The target is a transposase IS110-like N-terminal domain-containing protein from an unclassified Hymenobacter.

Target sequence: MRAASPLTPLKYVVGIDIAKDTFVACFGHIDTSQHLSFGKETTFANTLAGFTALLVWTAKQQVVAAPQWFVVEATGVYYEELAYFLADNAQALSVLLPNKVKHFA

Starting nanobody, numbered sequentially along the chain: EVQLVESGGGLVQAGGSLRLSCVASGITISGHLVAWYRQPPGNERDWVATIYNDDTYYADSVKGRFTVSRDNAKNTLYLQMNSLEPEDTATYYCWDMKYNIWGQGTLVTVSS

Structure prediction before any mutation:
């Protein structure tokens, strides 16, 4: 018997809330039933070292081959260095305005 | 044509060692985040090790036993596996994050 699940991830989603010196990330996926779910939050430094740690952290959580996509809730311009870093690594990024917060539940 | 090709898998007794290779063609993996994963029979794919630039990262289950490295001149990623245990039995895959490309896998079987 296979332990097959109809909830296989179709896409990974990384939600990010960024501030001046740190950012908080949560790793999630959209499954075959179109349900979005997220795991626990993790905090990273808003620096090159923190961006590298973020990528390694996302890589650790991939259980199937699926595209990955980042979403940032931005306050001010603190997301710009992360955005350039993600682009250098060919990672897709969407930036949400502060006044249009989406609930991730 | 862009591809990653793993090799070096096989049958080995517990306590033994193997070195896996992942040769990239059609892309240069220098400077990329590249990683090894493994899929035990009947289970999900698990992360094993990552190299990004010269920094390396390991799953707790393999830390101290496995070493990831990269030879940029040969465009090749390596995984040195020492002190192998039966739980290390899996198909091992390499992955390049930037291009989101996986190899076909190489089977490692560790007998008790």
């Amino acid at each position: 018997m296979r332990a097959a699940s109809p909830l296989t991830p179709l896409k990974y989603v990384v939600g990010i809330d960024i501030a001046k010196d740190t950012f908080v990330a949560c790793f999630g996926h959209i499954d075959t039933s179109q349900h979005l779910s997220f795991g626990k939050e993790t905090t990273f430094a808003n620096t090159l070292a923190g961006f590298t740690a973020l990528l390694v952290w996302t890589a650790k959580q991939q259980v199937v081959a699926a595209p990955q996509w980042f979403v940032v809730e931005a306050t001010g311009v603190y997301y710009e260095e992360l955005a350039y870093f993600l682009a250098d690594n060919a990672q897709a990024l969407s930036v949400l305005l502060p006044n249009k917060v989406k609930h991730f539940a | 044509e862009v591809q990653l090709v793993e090799s070096g898998g096989g049958l080995v007794q517990a306590g033994g060692s193997l070195r896996l290779s992942c040769v990239a063609s059609g892309i240069t993996i220098s400077g990329h985040l590249v990683a090894w994963y493994r899929q035990p029979p009947g289970n999900e794919r698990d992360w094993v090790a990552t190299i990004y630039n010269d920094d390396t990262y390991y799953a707790d289950s393999v830390k101290g036993r496995f070493t990831v490295s990269r030879d940029n001149a040969k465009n090749t990623l390596y995984l040195q596996m020492n002190s192998l245990e039966p739980e290390d039995t899996a198909t091992y895959y390499c992955w390049d994050m930037k291009y989101n490309i996986w190899g076909q896998g190489t089977l490692v079987t560790v007998s008790s």

All structures and effects described here are computed predictions that have not been checked by experiment.

## Mutant 1: T28N and K98H

The T28N/K98H mutant is expected to be a stronger binder and becomes the baseline. In CDR3, K98 hydrogen-bonds to the backbone of target D88, whereas H98 rests against target N89 and A90. Binder Y37 gains contact with target Q62, binder M97 reaches target A59, and binder N100 hydrogen-bonds to the target A66 backbone. CDR1 position 28 makes no lasting contact before or after, so K98H is the likelier cause, although it is not tested alone.

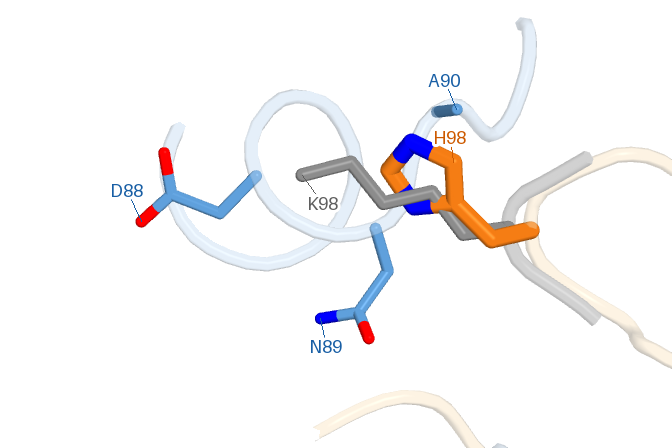
K98H, with the old side chain in gray, the new one in orange, and target D88, N89 and A90 in blue. Here and below, any dashes link polar atoms that lie close in one sampled model; the text counts only contacts that most of the models share.

## Mutant 2: W95M

W95M is favored by the calculation and is carried forward. The CDR3 tryptophan lies against target A59 and Q62, while methionine only grazes Q62. Binder Y37 and M97 also lose target Q62 and Q91, respectively. These losses do not explain the gain; a flexible side chain may simply fit more easily.

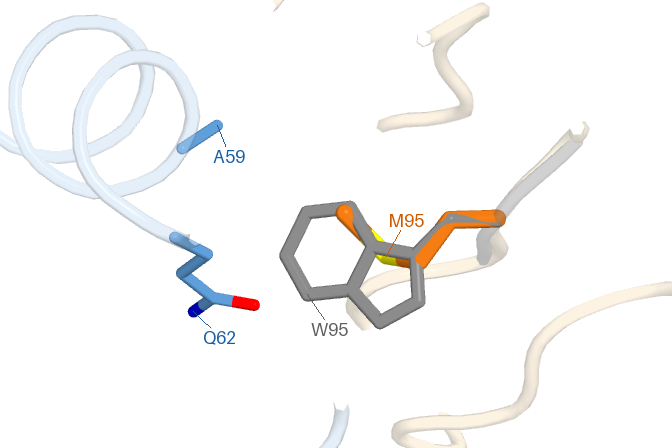
W95M beside target A59 and Q62.

## Mutant 3: M95Y

With M95Y, the nanobody is expected to be a much weaker binder, so M95 stays. Tyrosine, like methionine, only brushes target Q62, and binder Y52 loses its packing against target N89. Methionine outperforms both aromatic residues, suggesting that a rigid ring suits this site poorly.

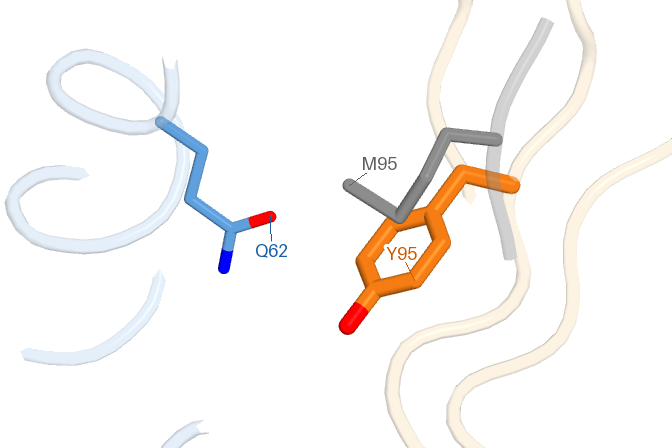
M95Y next to target Q62.

## Mutant 4: L33F and N100I

The calculation strongly disfavors L33F with N100I. In the baseline, CDR1 L33 sits against L55 and V56 on a target helix, and CDR3 N100 hydrogen-bonds to the target A66 backbone. The mutant cannot be placed reliably on the target. Phenylalanine adds bulk and isoleucine has no hydrogen-bonding side chain, so either could be responsible.

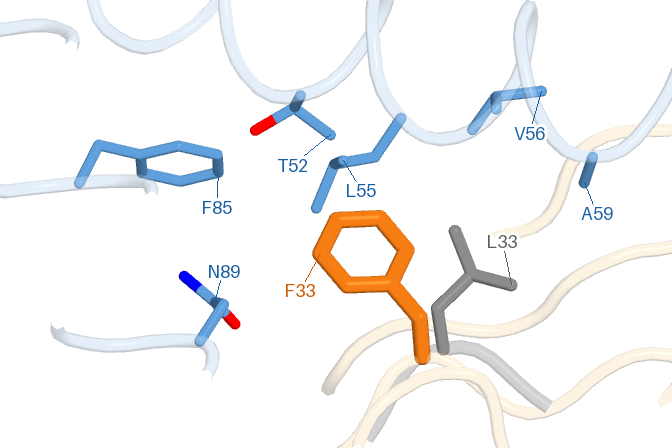
L33F among target residues including L55, V56 and F85.

## Mutant 5: Y57L and N100Y

Combining Y57L and N100Y is expected to give a much weaker binder. The mutations replace the CDR2 ring that meets target V56 and the amide-bearing residue bonded to the target A66 backbone. No dependable binding geometry emerges, and their effects cannot be separated.

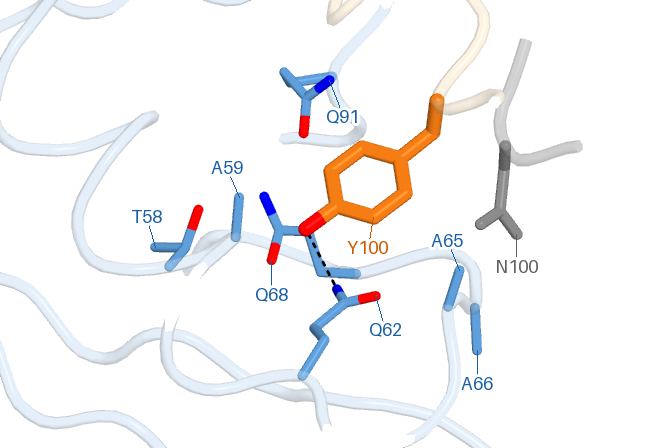
N100Y with nearby target residues, including Q62, A66 and Q68.

## Mutant 6: Y52M

Y52M is disfavored by the calculation. Binder Y52, in CDR2, contacts target T52, F85 and N89 and hydrogen-bonds to N89. Methionine keeps target F85 and reaches L55, but gives up T52 and N89. A purely hydrophobic side chain appears insufficient for this partly polar patch.

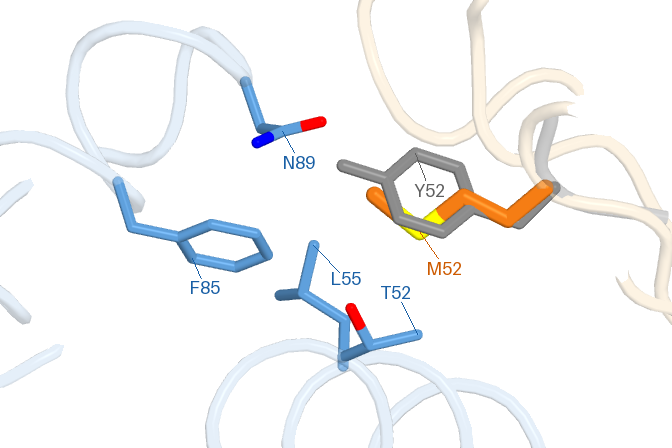
Y52M with target T52, L55, F85 and N89.

## Mutant 7: Y52R and Y57W

The Y52R/Y57W mutant is expected to be a far weaker binder, and its position on the target is uncertain. Arginine brings a charge to a site that faces target F85, while tryptophan enlarges the ring beside target V56. Either might disturb the fit.

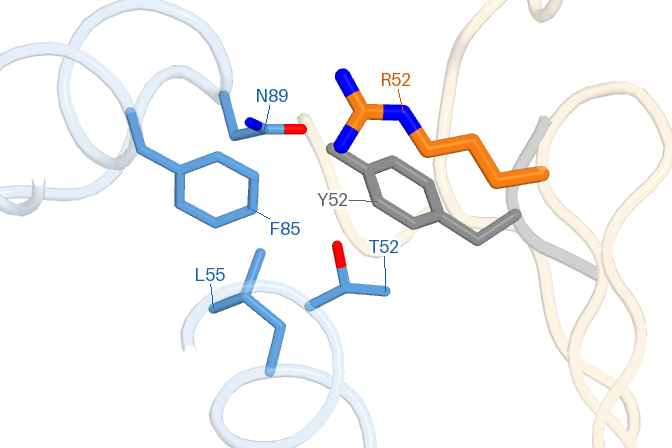
Y52R near target T52, L55, F85 and N89.

## Mutant 8: L33V

L33V is strongly disfavored by the calculation, which finds no convincing complex. Valine is hydrophobic too, but it is shorter and branches closer to the backbone, so it probably cannot reproduce leucine's fit against target L55 and V56.

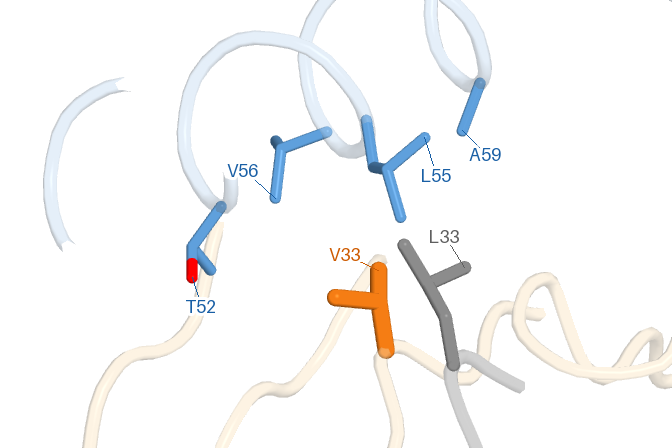
L33V with target T52, L55, V56 and A59.

## Mutant 9: L33W

L33W is expected to make the nanobody a much weaker binder. Its placement is unreliable, perhaps because the indole is too large for the space beside target L55 and V56. Together with valine, this suggests that binder position 33 needs a particular shape as well as hydrophobicity.

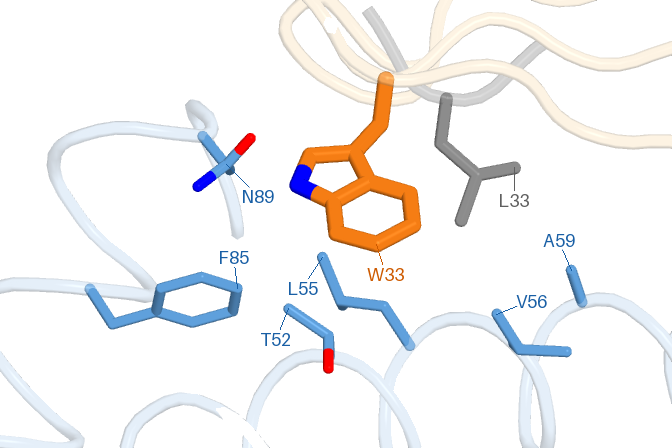
L33W among target residues including L55, V56 and F85.

## Mutant 10: Y52W and Y57H

Together, Y52W and Y57H are heavily disfavored by the calculation. Binder W52 covers target T52, L55, F85 and N89 but lacks the hydrogen bond to N89. Binder H57 retains target V56, while binder M97 loses target L55. The broader coverage may not make up for these losses, although neither mutation is isolated.

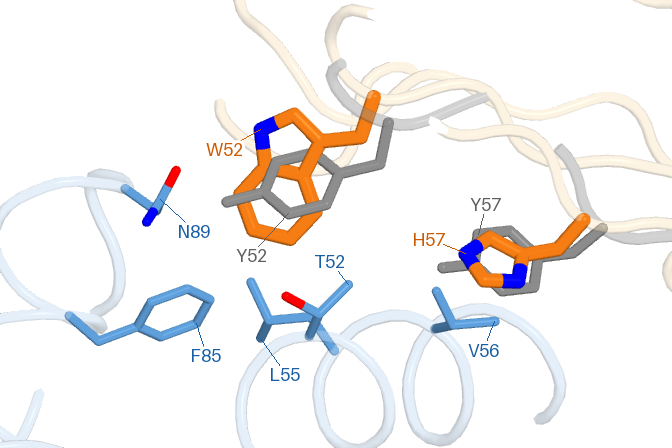
Y52W and Y57H with target T52, L55, V56, F85 and N89.

## Mutant 11: L33N

The L33N mutant is expected to be a far weaker binder and has no well-defined binding mode. Asparagine is close to leucine in size, so the likely problem is a polar amide facing the nonpolar target L55 and V56.

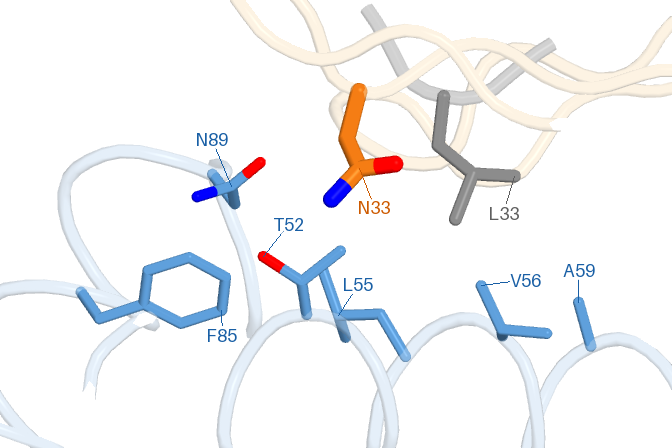
L33N near target residues including L55, V56 and A59.

## Mutant 12: M97S

The calculation strongly disfavors M97S. In CDR3, M97 lies against target L55 and A59, and its backbone hydrogen-bonds to target Q91. Serine keeps that bond but loses the packing, and binder R45 loses target V63. The long hydrophobic side chain therefore seems to supply much of this position's value.

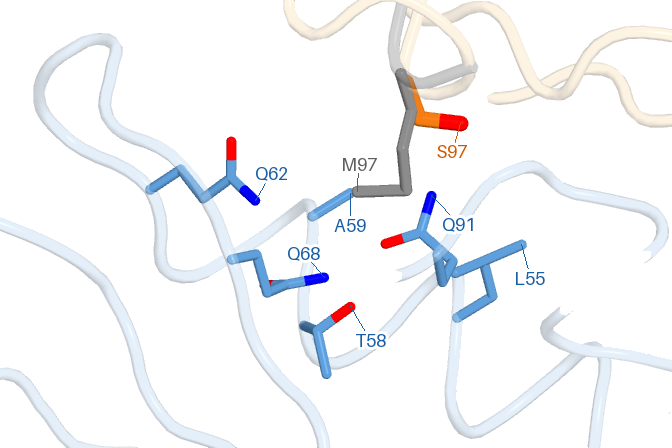
M97S with target residues including L55, A59 and Q91.

## Mutant 13: T50I

T50I is expected to give a stronger binder and joins the baseline. The CDR2 threonine only skims target V56, whereas isoleucine lightly touches V56, A59 and K60. Binder Y52 also gains target L55. Replacing a hydroxyl with a larger nonpolar group plausibly improves the match to this helix, though the direct contacts remain slight.

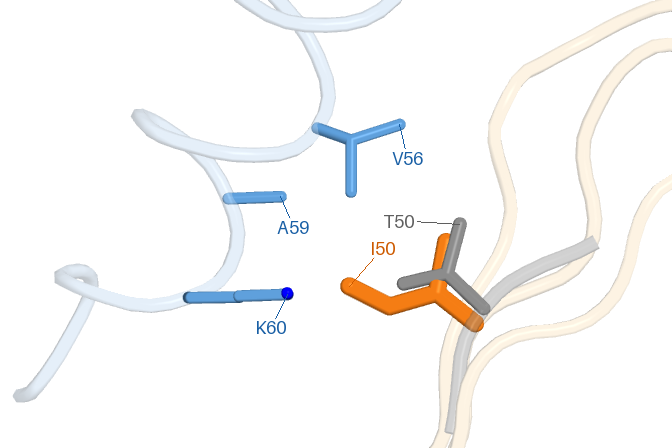
T50I beside target V56, A59 and K60.

## Mutant 14: Y57F

Y57F is neither favored nor disfavored by the calculation, and the baseline keeps Y57. Both rings rest on target V56, suggesting that the hydroxyl contributes little.

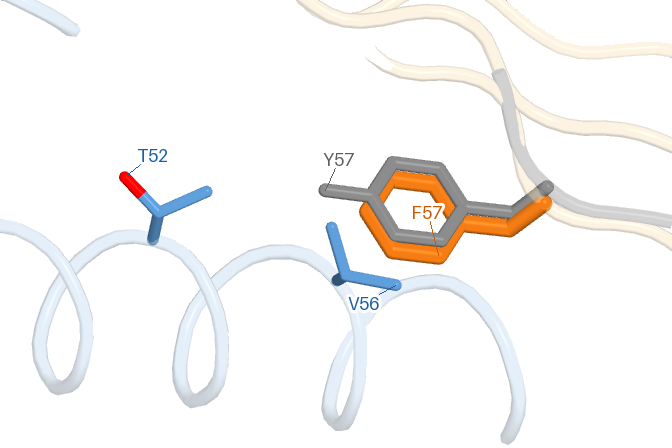
Y57F with target T52 and V56.

## Mutant 15: I50V and Y52S

With I50V and Y52S, the nanobody is expected to be a much weaker binder, and no trustworthy complex is obtained. Both side chains shrink. Serine probably cannot span target T52, L55, F85 and N89 as tyrosine does, but valine may share the blame.

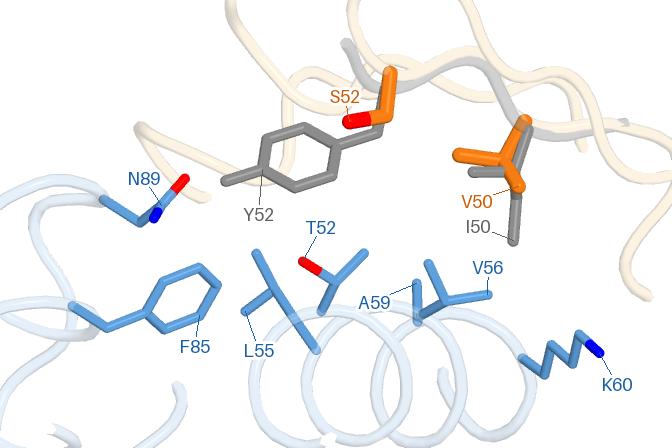
I50V and Y52S laid onto the baseline's pose, with target residues including V56, F85 and N89.

## Mutant 16: L33V

Repeated on the baseline containing I50, L33V is again strongly disfavored by the calculation. This time a complex is modelled, in which valine keeps target L55 and V56 but misses A59. Binder Y52 loses target L55, F85 and its hydrogen bond to N89, suggesting that L33 also helps position the tyrosine.

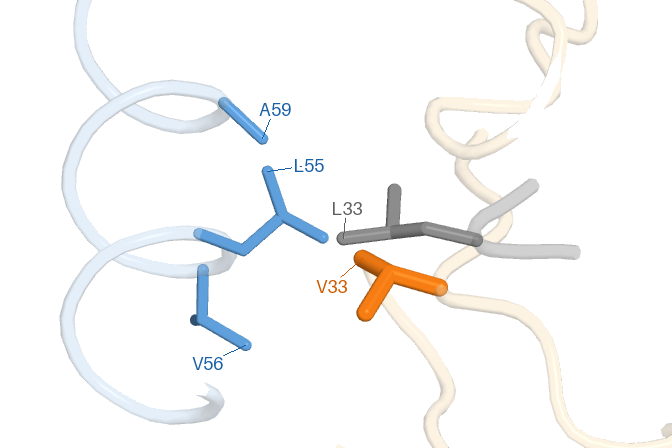
L33V beside target L55, V56 and A59.

## Mutant 17: H98W

The H98W mutant is expected to be a weaker binder. Tryptophan keeps target A90 but loses N89, and the binder M97 backbone no longer bonds to target Q91, although binder W102 gains target V64. The larger ring may shift CDR3 along the target's loops.

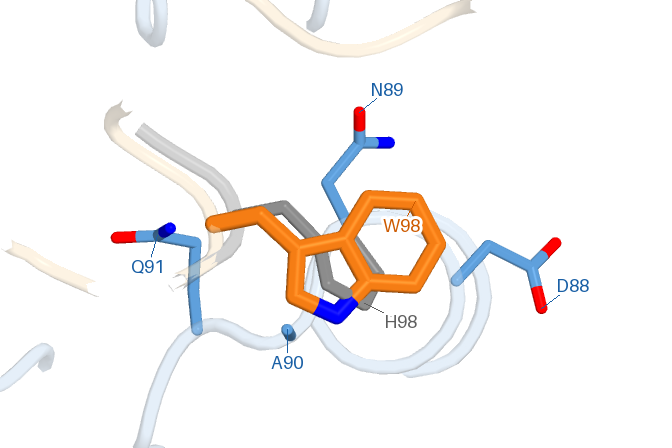
H98W with target D88, N89, A90 and Q91.

## Mutant 18: L33F and Y57N

L33F paired with Y57N is disfavored by the calculation. Binder F33 keeps target L55 but trades V56 and A59 for T52, F85 and N89, while binder N57 and I50 both contact target V56. Binder Y52 loses target L55, F85 and the N89 hydrogen bond. Phenylalanine may be competing for the tyrosine's site, although an effect of Y57N cannot be excluded.

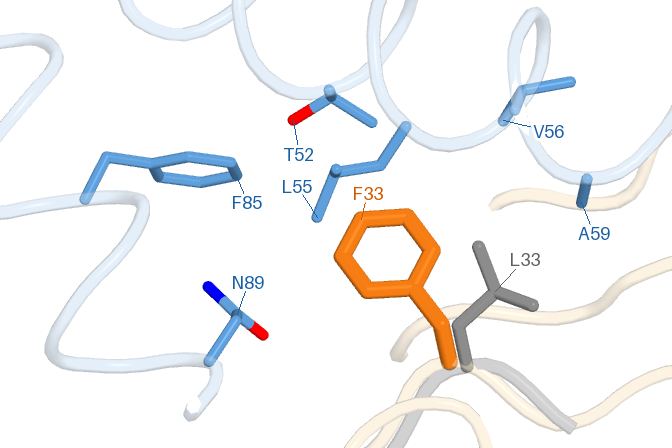
L33F with target T52, L55, V56, A59, F85 and N89.

## Final design and target preferences

The best design is mutant 13, which carries T28N, T50I, W95M and K98H and is expected to be a much stronger binder than the starting nanobody.

Final sequence: EVQLVESGGGLVQAGGSLRLSCVASGINISGHLVAWYRQPPGNERDWVAIIYNDDTYYADSVKGRFTVSRDNAKNTLYLQMNSLEPEDTATYYCMDMHYNIWGQGTLVTVSS

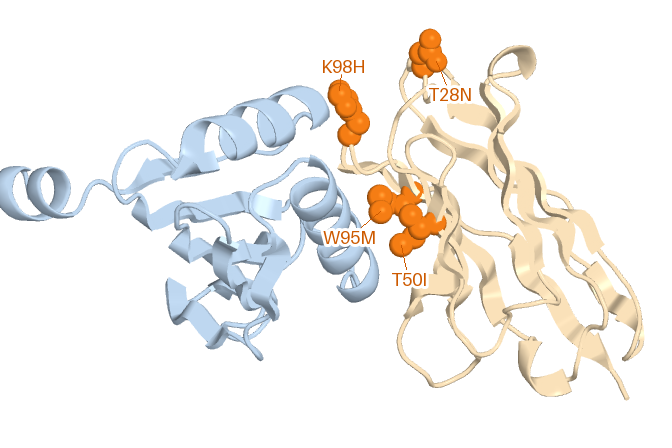
The final complex, with the target in pale blue, the binder in pale orange and the side chains that differ from the start as orange spheres.

The predictions favor a closely fitted hydrophobic surface over target L55, V56, A59 and F85, carried mainly by binder positions 33, 52 and 97. Leucine is preferred at 33, and methionine's long nonpolar chain at 97. At 52, tyrosine combines aromatic packing with a hydrogen bond to target N89.

Around this core, the calculation favors isoleucine at binder position 50, methionine at 95 and histidine at 98, and accepts either tyrosine or phenylalanine at 57. Binder framework residues Y37, R45, W47 and W102 contact the target between A59 and A65, but their preferences are untested.

The predictions argue against shorter, bulkier or polar residues at binder position 33, replacing the tyrosine at 52, aromatic rings at 95, serine at 97 and tryptophan at 98. They also caution against judging a side chain by its own contacts, since several disfavored mutants gain some while their neighbors lose others.